Nanobody design against a Carboxydothermus nucleotidyltransferase domain protein

The target is a nucleotidyltransferase domain protein from Carboxydothermus: MVPYSEKDIIEQREWLKKRQKRQEEEQKILREEALSKAQEIAEFIREKYGVKDVYLFGSLADENAFFTPISDIDIFIAGKIEGSFFKLVAECVDLAVPFQVHIVLEEDAPASLVEKVYREGKKL

The starting nanobody, numbered sequentially along its chain, is: EVQLVESGGGLVQPGGSLRLSCAASGFTSGIYYVAWFRQAPGKEREGVSGIDLSGGSTYYADSVKGRFTISSDNAKNTVYLQMNSLRPEDTAVYYCARYRVEINGGSVRVLKSYWGKGTLVTVSS

Co-folded model of the target and the binder:
Amino acid sequence: MVPYSEKDIIEQREWLKKRQKRQEEEQKILREEALSKAQEIAEFIREKYGVKDVYLFGSLADENAFFTPISDIDIFIAGKIEGSFFKLVAECVDLAVPFQVHIVLEEDAPASLVEKVYREGKKL
Amino acid sequence: EVQLVESGGGLVQPGGSLRLSCAASGFTSGIYYVAWFRQAPGKEREGVSGIDLSGGSTYYADSVKGRFTISSDNAKNTVYLQMNSLRPEDTAVYYCARYRVEINGGSVRVLKSYWGKGTLVTVSS
């Protein structure tokens, strides 16, 4: 059995550090793209559906949370909308590509979720 | 293998009619929304009509309301867009989109979206 050297251990650590740093940068880029999509969605909802306030919640609203390729863009719509919520959802999915979207209308949402969004959400 | 195939596009004169089909295969059970979008040259893609396959609710863009009708045949996994009184401004590539959703009260989470390759509709004299 040949023991591996300290040089081998050091090289493995450097490789792992480089891989981790690349993953962190990729996550940052992905998060920034998702935030840009969220802003675009909020502007669309305000203009087309007569809404004053739209909030971001979930992992994208928390600077310390991980944001992965399967994470949602979590959108909360304050008050009532003018028109069809079903239509709004379909249009937001189109705008959010390639990200998944989760849309909550305050009027119909559970009180606990509403409280959490107003406590922890970010107005867009 | 999951597939969405649009068909029924073509060339038609103003005032004419076409029926688009969106045939779905390989989809698992679940709650699905289906929507038609269109994109004309040099313009952004816009929503045309949609249907909630579980509840039967529908919507129409204002520009097509009264002229277009969306319907579904669940036995054939096919959604139709009947387009009547066609106008030159309806000229576009029409896309079918299908969304698997999770619904909890006033919350809709879109789990996955699928898009067809589109079918061309040309309205010209």

All structures here are predicted, and the binding outcomes are computed from them rather than measured.

1. S107L replaces a serine in the binder's CDR3 loop that hydrogen-bonds to target H102. The substitution is expected to lower affinity sharply. The variant has no reliable pose, so its contacts are unknown, but leucine lacks the hydroxyl and may be too bulky here. The starting design stays.

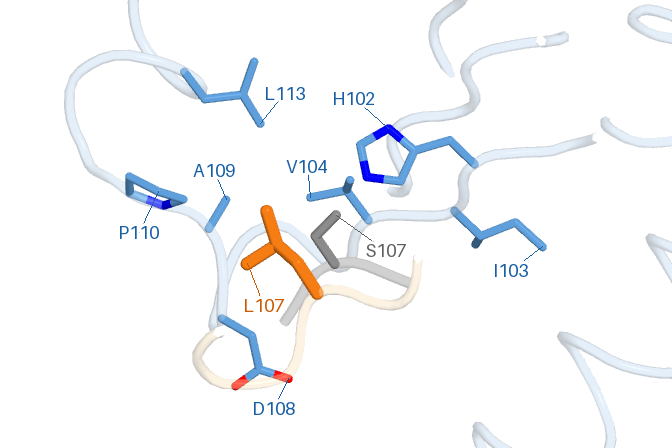
S107L, with the old side chain in gray, the new one in orange, and target residues including H102, I103 and V104 in blue. Here and below, any dashes link polar atoms that lie close in one sampled model; only those that persist from model to model count as bonds in the text.

2. Y59V changes a CDR2 tyrosine that rests against F86, K87 and A90 on a target helix. Judged against the best design so far, the variant's predicted hold is far looser, and it is dropped. Its placement is uncertain; valine is probably too short to cover the same surface.

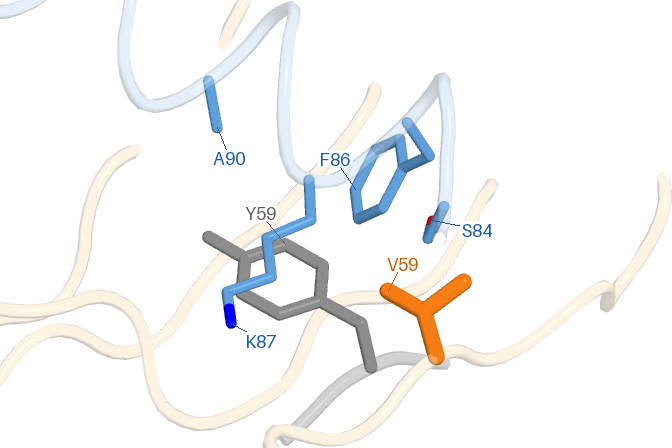
Y59V beside target F86, K87 and A90.

3. D52V alters a CDR2 aspartate lying against target F86. The model suggests that it leaves affinity far lower than before, so D52 stays. No dependable pose explains why, but an aromatic neighbor alone seems a poor reason to make a position hydrophobic.

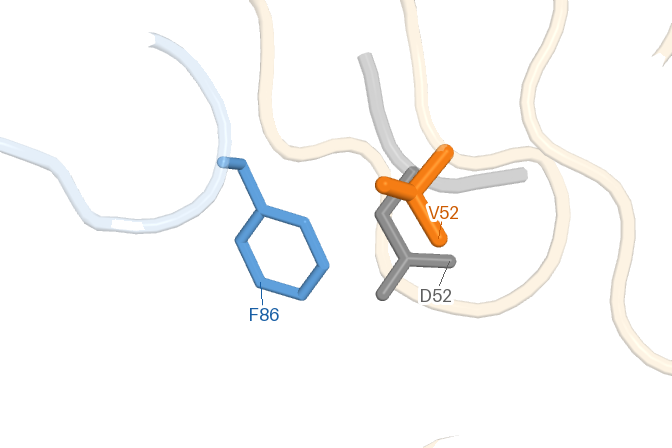
D52V with target F86.

4. R109M replaces a CDR3 arginine that lies against target D72 and H102, forming a salt bridge with the first and a hydrogen bond with the second. It is predicted to be very detrimental to binding and is discarded. The new contacts are unclear, though methionine can replace neither polar interaction.

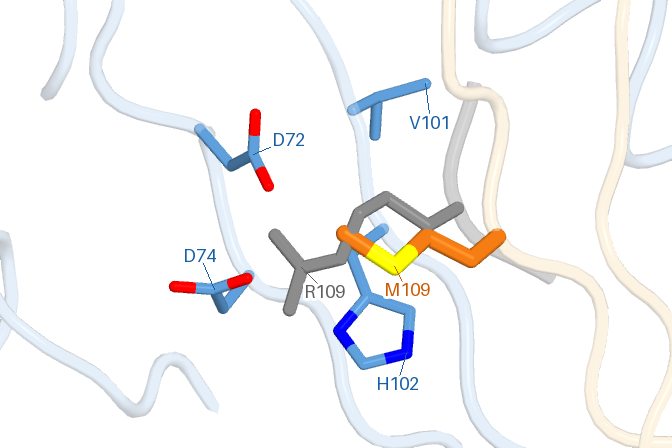
R109M near target D72 and H102.

5. Y59K puts lysine in place of the binder ring covering target F86, K87 and A90. This is expected to lower affinity greatly, and the tyrosine stays. The complex cannot be modelled with confidence. A flexible chain plausibly covers the helix poorly, and its charge may repel target K87.

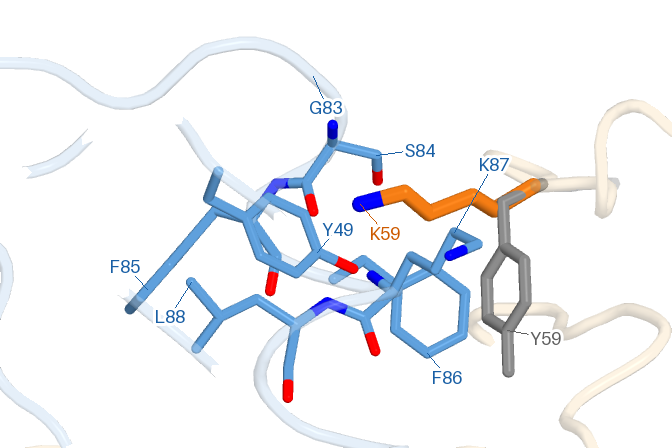
Y59K laid onto the earlier design's pose, with target F85, F86 and K87.

6. R109Q exchanges the binder's partner for target D72 and H102 for a neutral amide. The modelled hold is looser than that of the best design so far, which stands. No trustworthy pose emerges. Glutamine's ability to hydrogen-bond may explain a milder loss than with methionine, while both results point to a need for the charge.

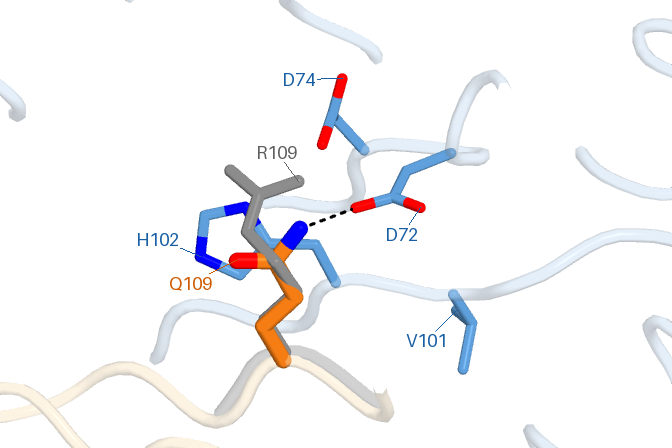
R109Q near target D72 and H102.

7. S57L enlarges a CDR2 serine that only grazes target F86. The model suggests that affinity ends up lower than before, so S57 stays. With the variant's placement uncertain, the contacts offer no explanation.

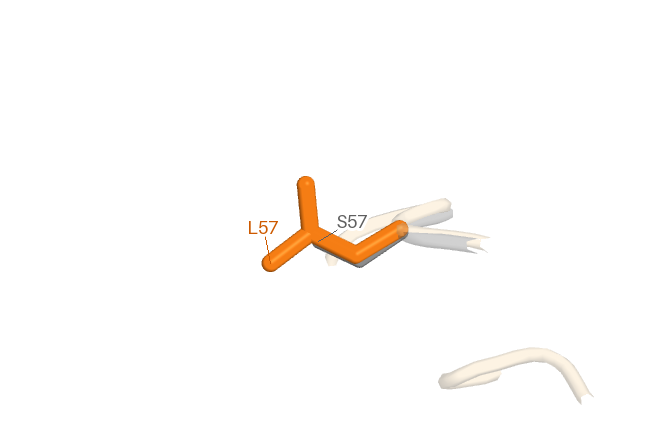
S57L, with no target residue close enough to be drawn.

8. S107T adds a methyl group to the binder serine that bonds to target H102. Relative to the best design so far, it is predicted to be highly detrimental to binding and is set aside. Its pose is unresolved. Since threonine keeps the hydroxyl, the trouble may be size or branching.

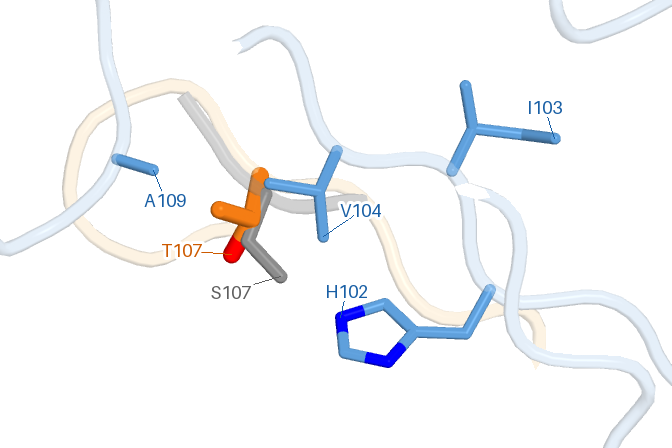
S107T beside target H102, I103 and V104.

9. S107K replaces the same serine, the partner of target H102, with a long, charged residue. It is expected to lower affinity steeply and is not kept. Again there is no reliable pose. Three chemically different replacements, all larger than serine, suggest that space here is limited.

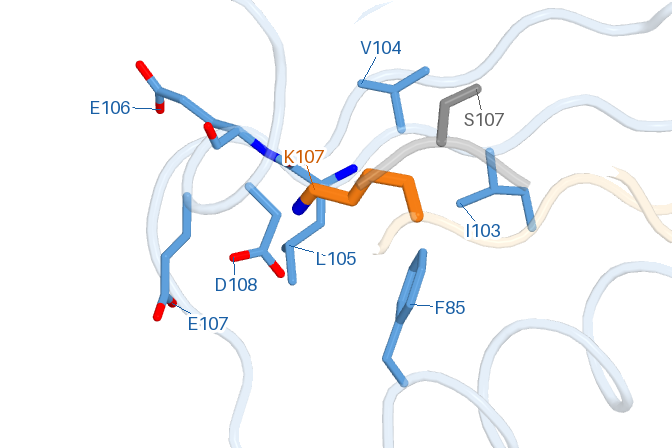
S107K laid onto the earlier design's pose, with target I103, V104 and L105.

10. Y99K changes a CDR3 tyrosine that sits against target V93. Judged against the best design so far, the predicted hold is much looser, and the variant is dropped. Its contacts cannot be assigned, but burying a charge beside valine is probably costly.

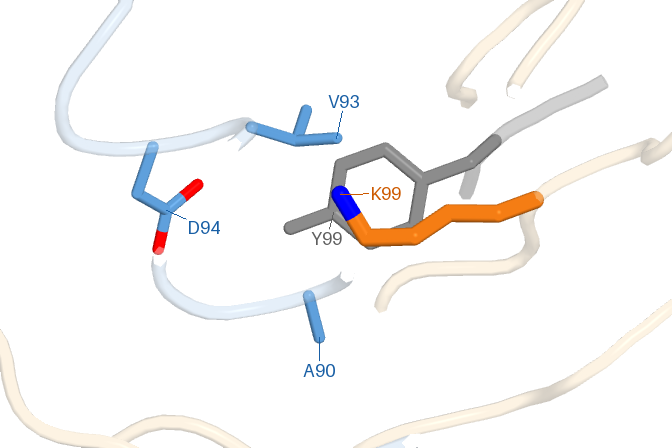
Y99K with target A90, V93 and D94.

11. L111V shortens a CDR3 residue whose backbone hydrogen-bonds to target Q100. The model suggests that it leaves affinity lower, so the starting design still stands. The pose is uncertain, and the old contact does not explain the loss, since valine has the same backbone.

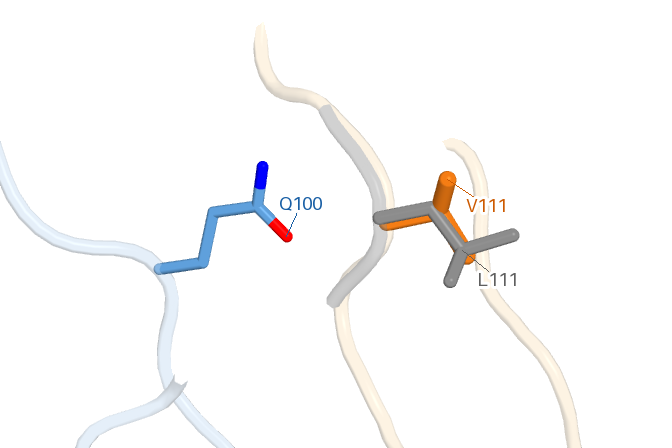
L111V beside target Q100.

12. Y59W swaps the binder tyrosine on target F86, K87 and A90 for tryptophan. It is predicted to be strongly beneficial for binding, and the variant becomes the best design so far. W59 meets the same residues, perhaps covering them more fully with its larger ring system. Elsewhere, binder F37 gains contact with target A90, while binder L111 loses its bond to target Q100.

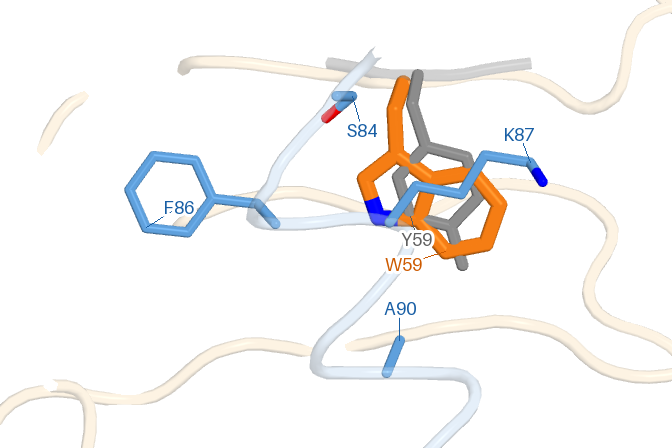
Y59W against target F86, K87 and A90.

13. G105R, made with W59 in place, replaces a CDR3 glycine that skims target D108. It is expected to raise affinity and is carried forward. R105 only brushes target D108, A109 and P110, and hydrogen bonds from binder G106 to target D108 and from binder S107 to target H102 disappear. These contacts do not explain the gain, although attraction to the acidic D108 may contribute.

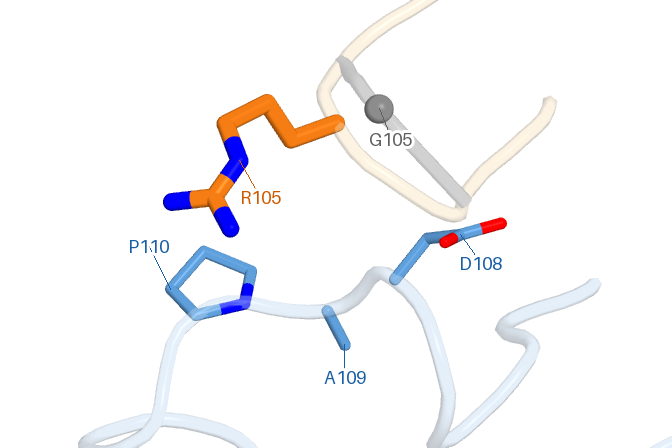
G105R near target D108, A109 and P110.

14. Y99I replaces the binder tyrosine that now touches both A90 and V93 of the target. Against the best design so far, the modelled hold is firmer, and the substitution is kept. I99 contacts the same pair. Given the lysine result, a compact, nonpolar side chain seems to suit these small hydrophobic neighbors.

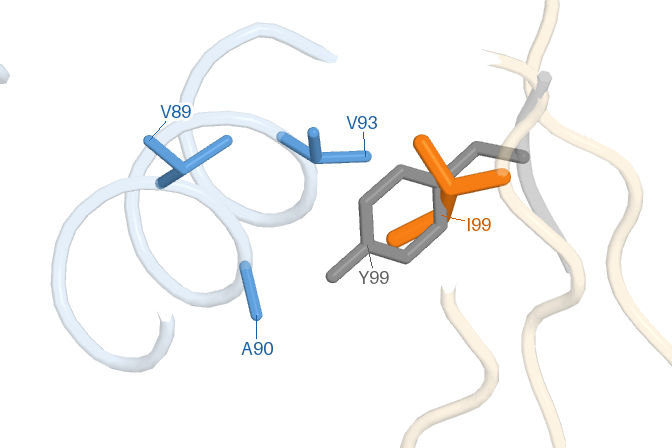
Y99I with target V89, A90 and V93.

15. V108L lengthens a CDR3 valine that nestles against target F85 and V89 and pairs its backbone with target I103. The model suggests that it leaves affinity far lower than before, so valine stays. L108 keeps those contacts, but binder R45 loses its packing against target D94, and binder R105 loses a hydrogen bond it has by now formed to the backbone of target D108. The extra bulk may push the binder slightly out of position.

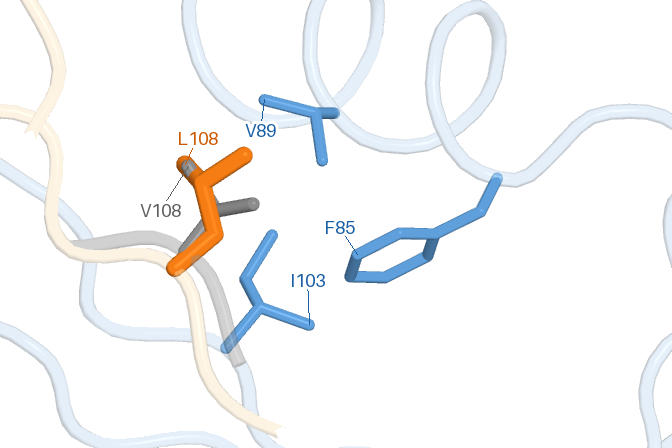
V108L among target F85, V89 and I103.

16. W59Y returns tyrosine to the binder position over target F86, K87 and A90, now alongside R105 and I99 in the binder. It is predicted to be roughly neutral for binding, and W59 is retained. Tyrosine touches the same residues. Tryptophan's earlier advantage therefore seems to depend on context, fading once the other two substitutions are present.

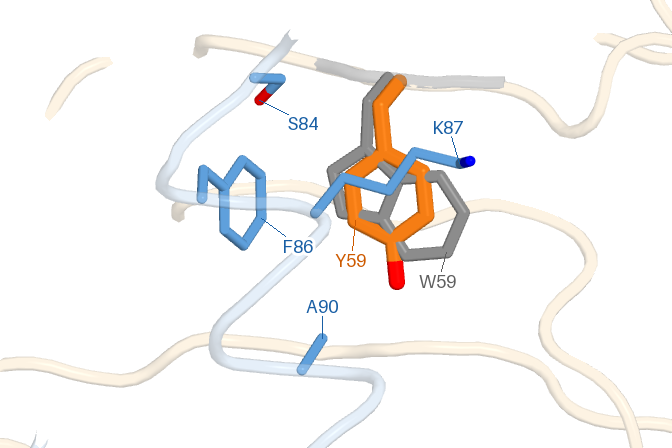
W59Y against target F86, K87 and A90.

17. K112R alters a CDR3 lysine in glancing contact with target Q100. It is expected to leave affinity about intact and is not adopted. Arginine makes equally little contact, so exchanging one positive side chain for another probably matters little here.

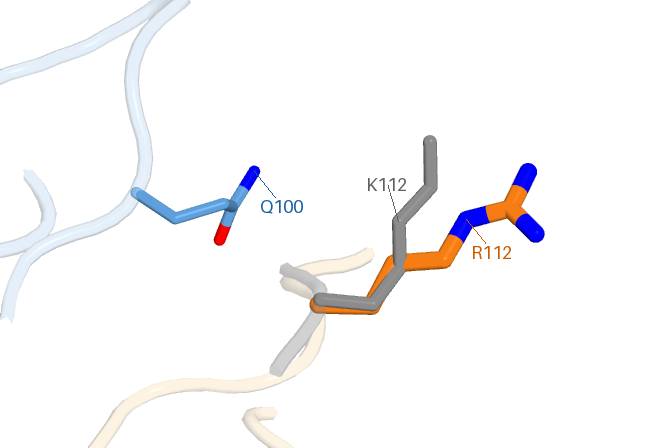
K112R beside target Q100.

The best design overall carries Y59W, Y99I and G105R. Its interface is modelled with confidence, and it is predicted to bind far better than the starting nanobody.

Its sequence is: EVQLVESGGGLVQPGGSLRLSCAASGFTSGIYYVAWFRQAPGKEREGVSGIDLSGGSTWYADSVKGRFTISSDNAKNTVYLQMNSLRPEDTAVYYCARIRVEINRGSVRVLKSYWGKGTLVTVSS

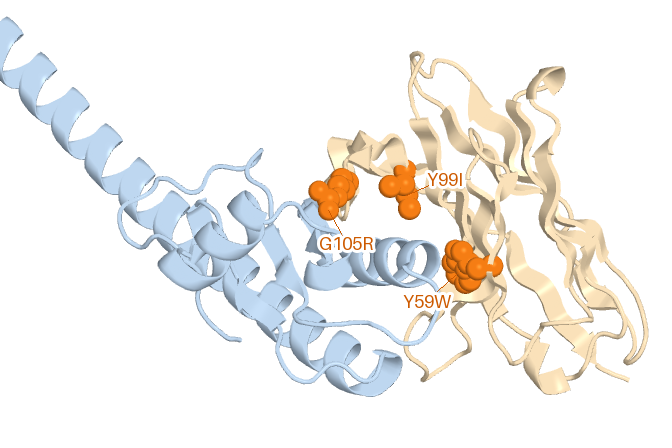
The final complex, with the target in pale blue, the binder in pale orange and the side chains that differ from the start as orange spheres.

The predictions favor a binder that pairs CDR3 with a target strand while covering the neighboring helix. Along the strand, binder G106, V108 and V110 form backbone hydrogen bonds with target L105, I103 and V101, respectively. The preferred side chains in this stretch are a small serine at 107, valine at 108 against target F85 and V89, and arginine at 109 for the salt bridge to target D72. Arginine is also favored over glycine at binder position 105, near target D108.

On the helix, the predictions favor an aromatic residue at binder position 59 over target F86, K87 and A90, with tryptophan and tyrosine comparable in the final design. They also favor isoleucine at 99 against target A90 and V93, and keeping aspartate at 52 beside target F86. Binder Y33 adds contact with target F86 and V89, while framework residues F37, R45 and W115 surround target D94, with R45 forming a salt bridge; these positions remain untested.

The changes to avoid in the binder, on these predictions, are added bulk at 57, 107 or 108, loss of the charge at 109, lysine at 59 or 99, and valine at 52, 59 or 111.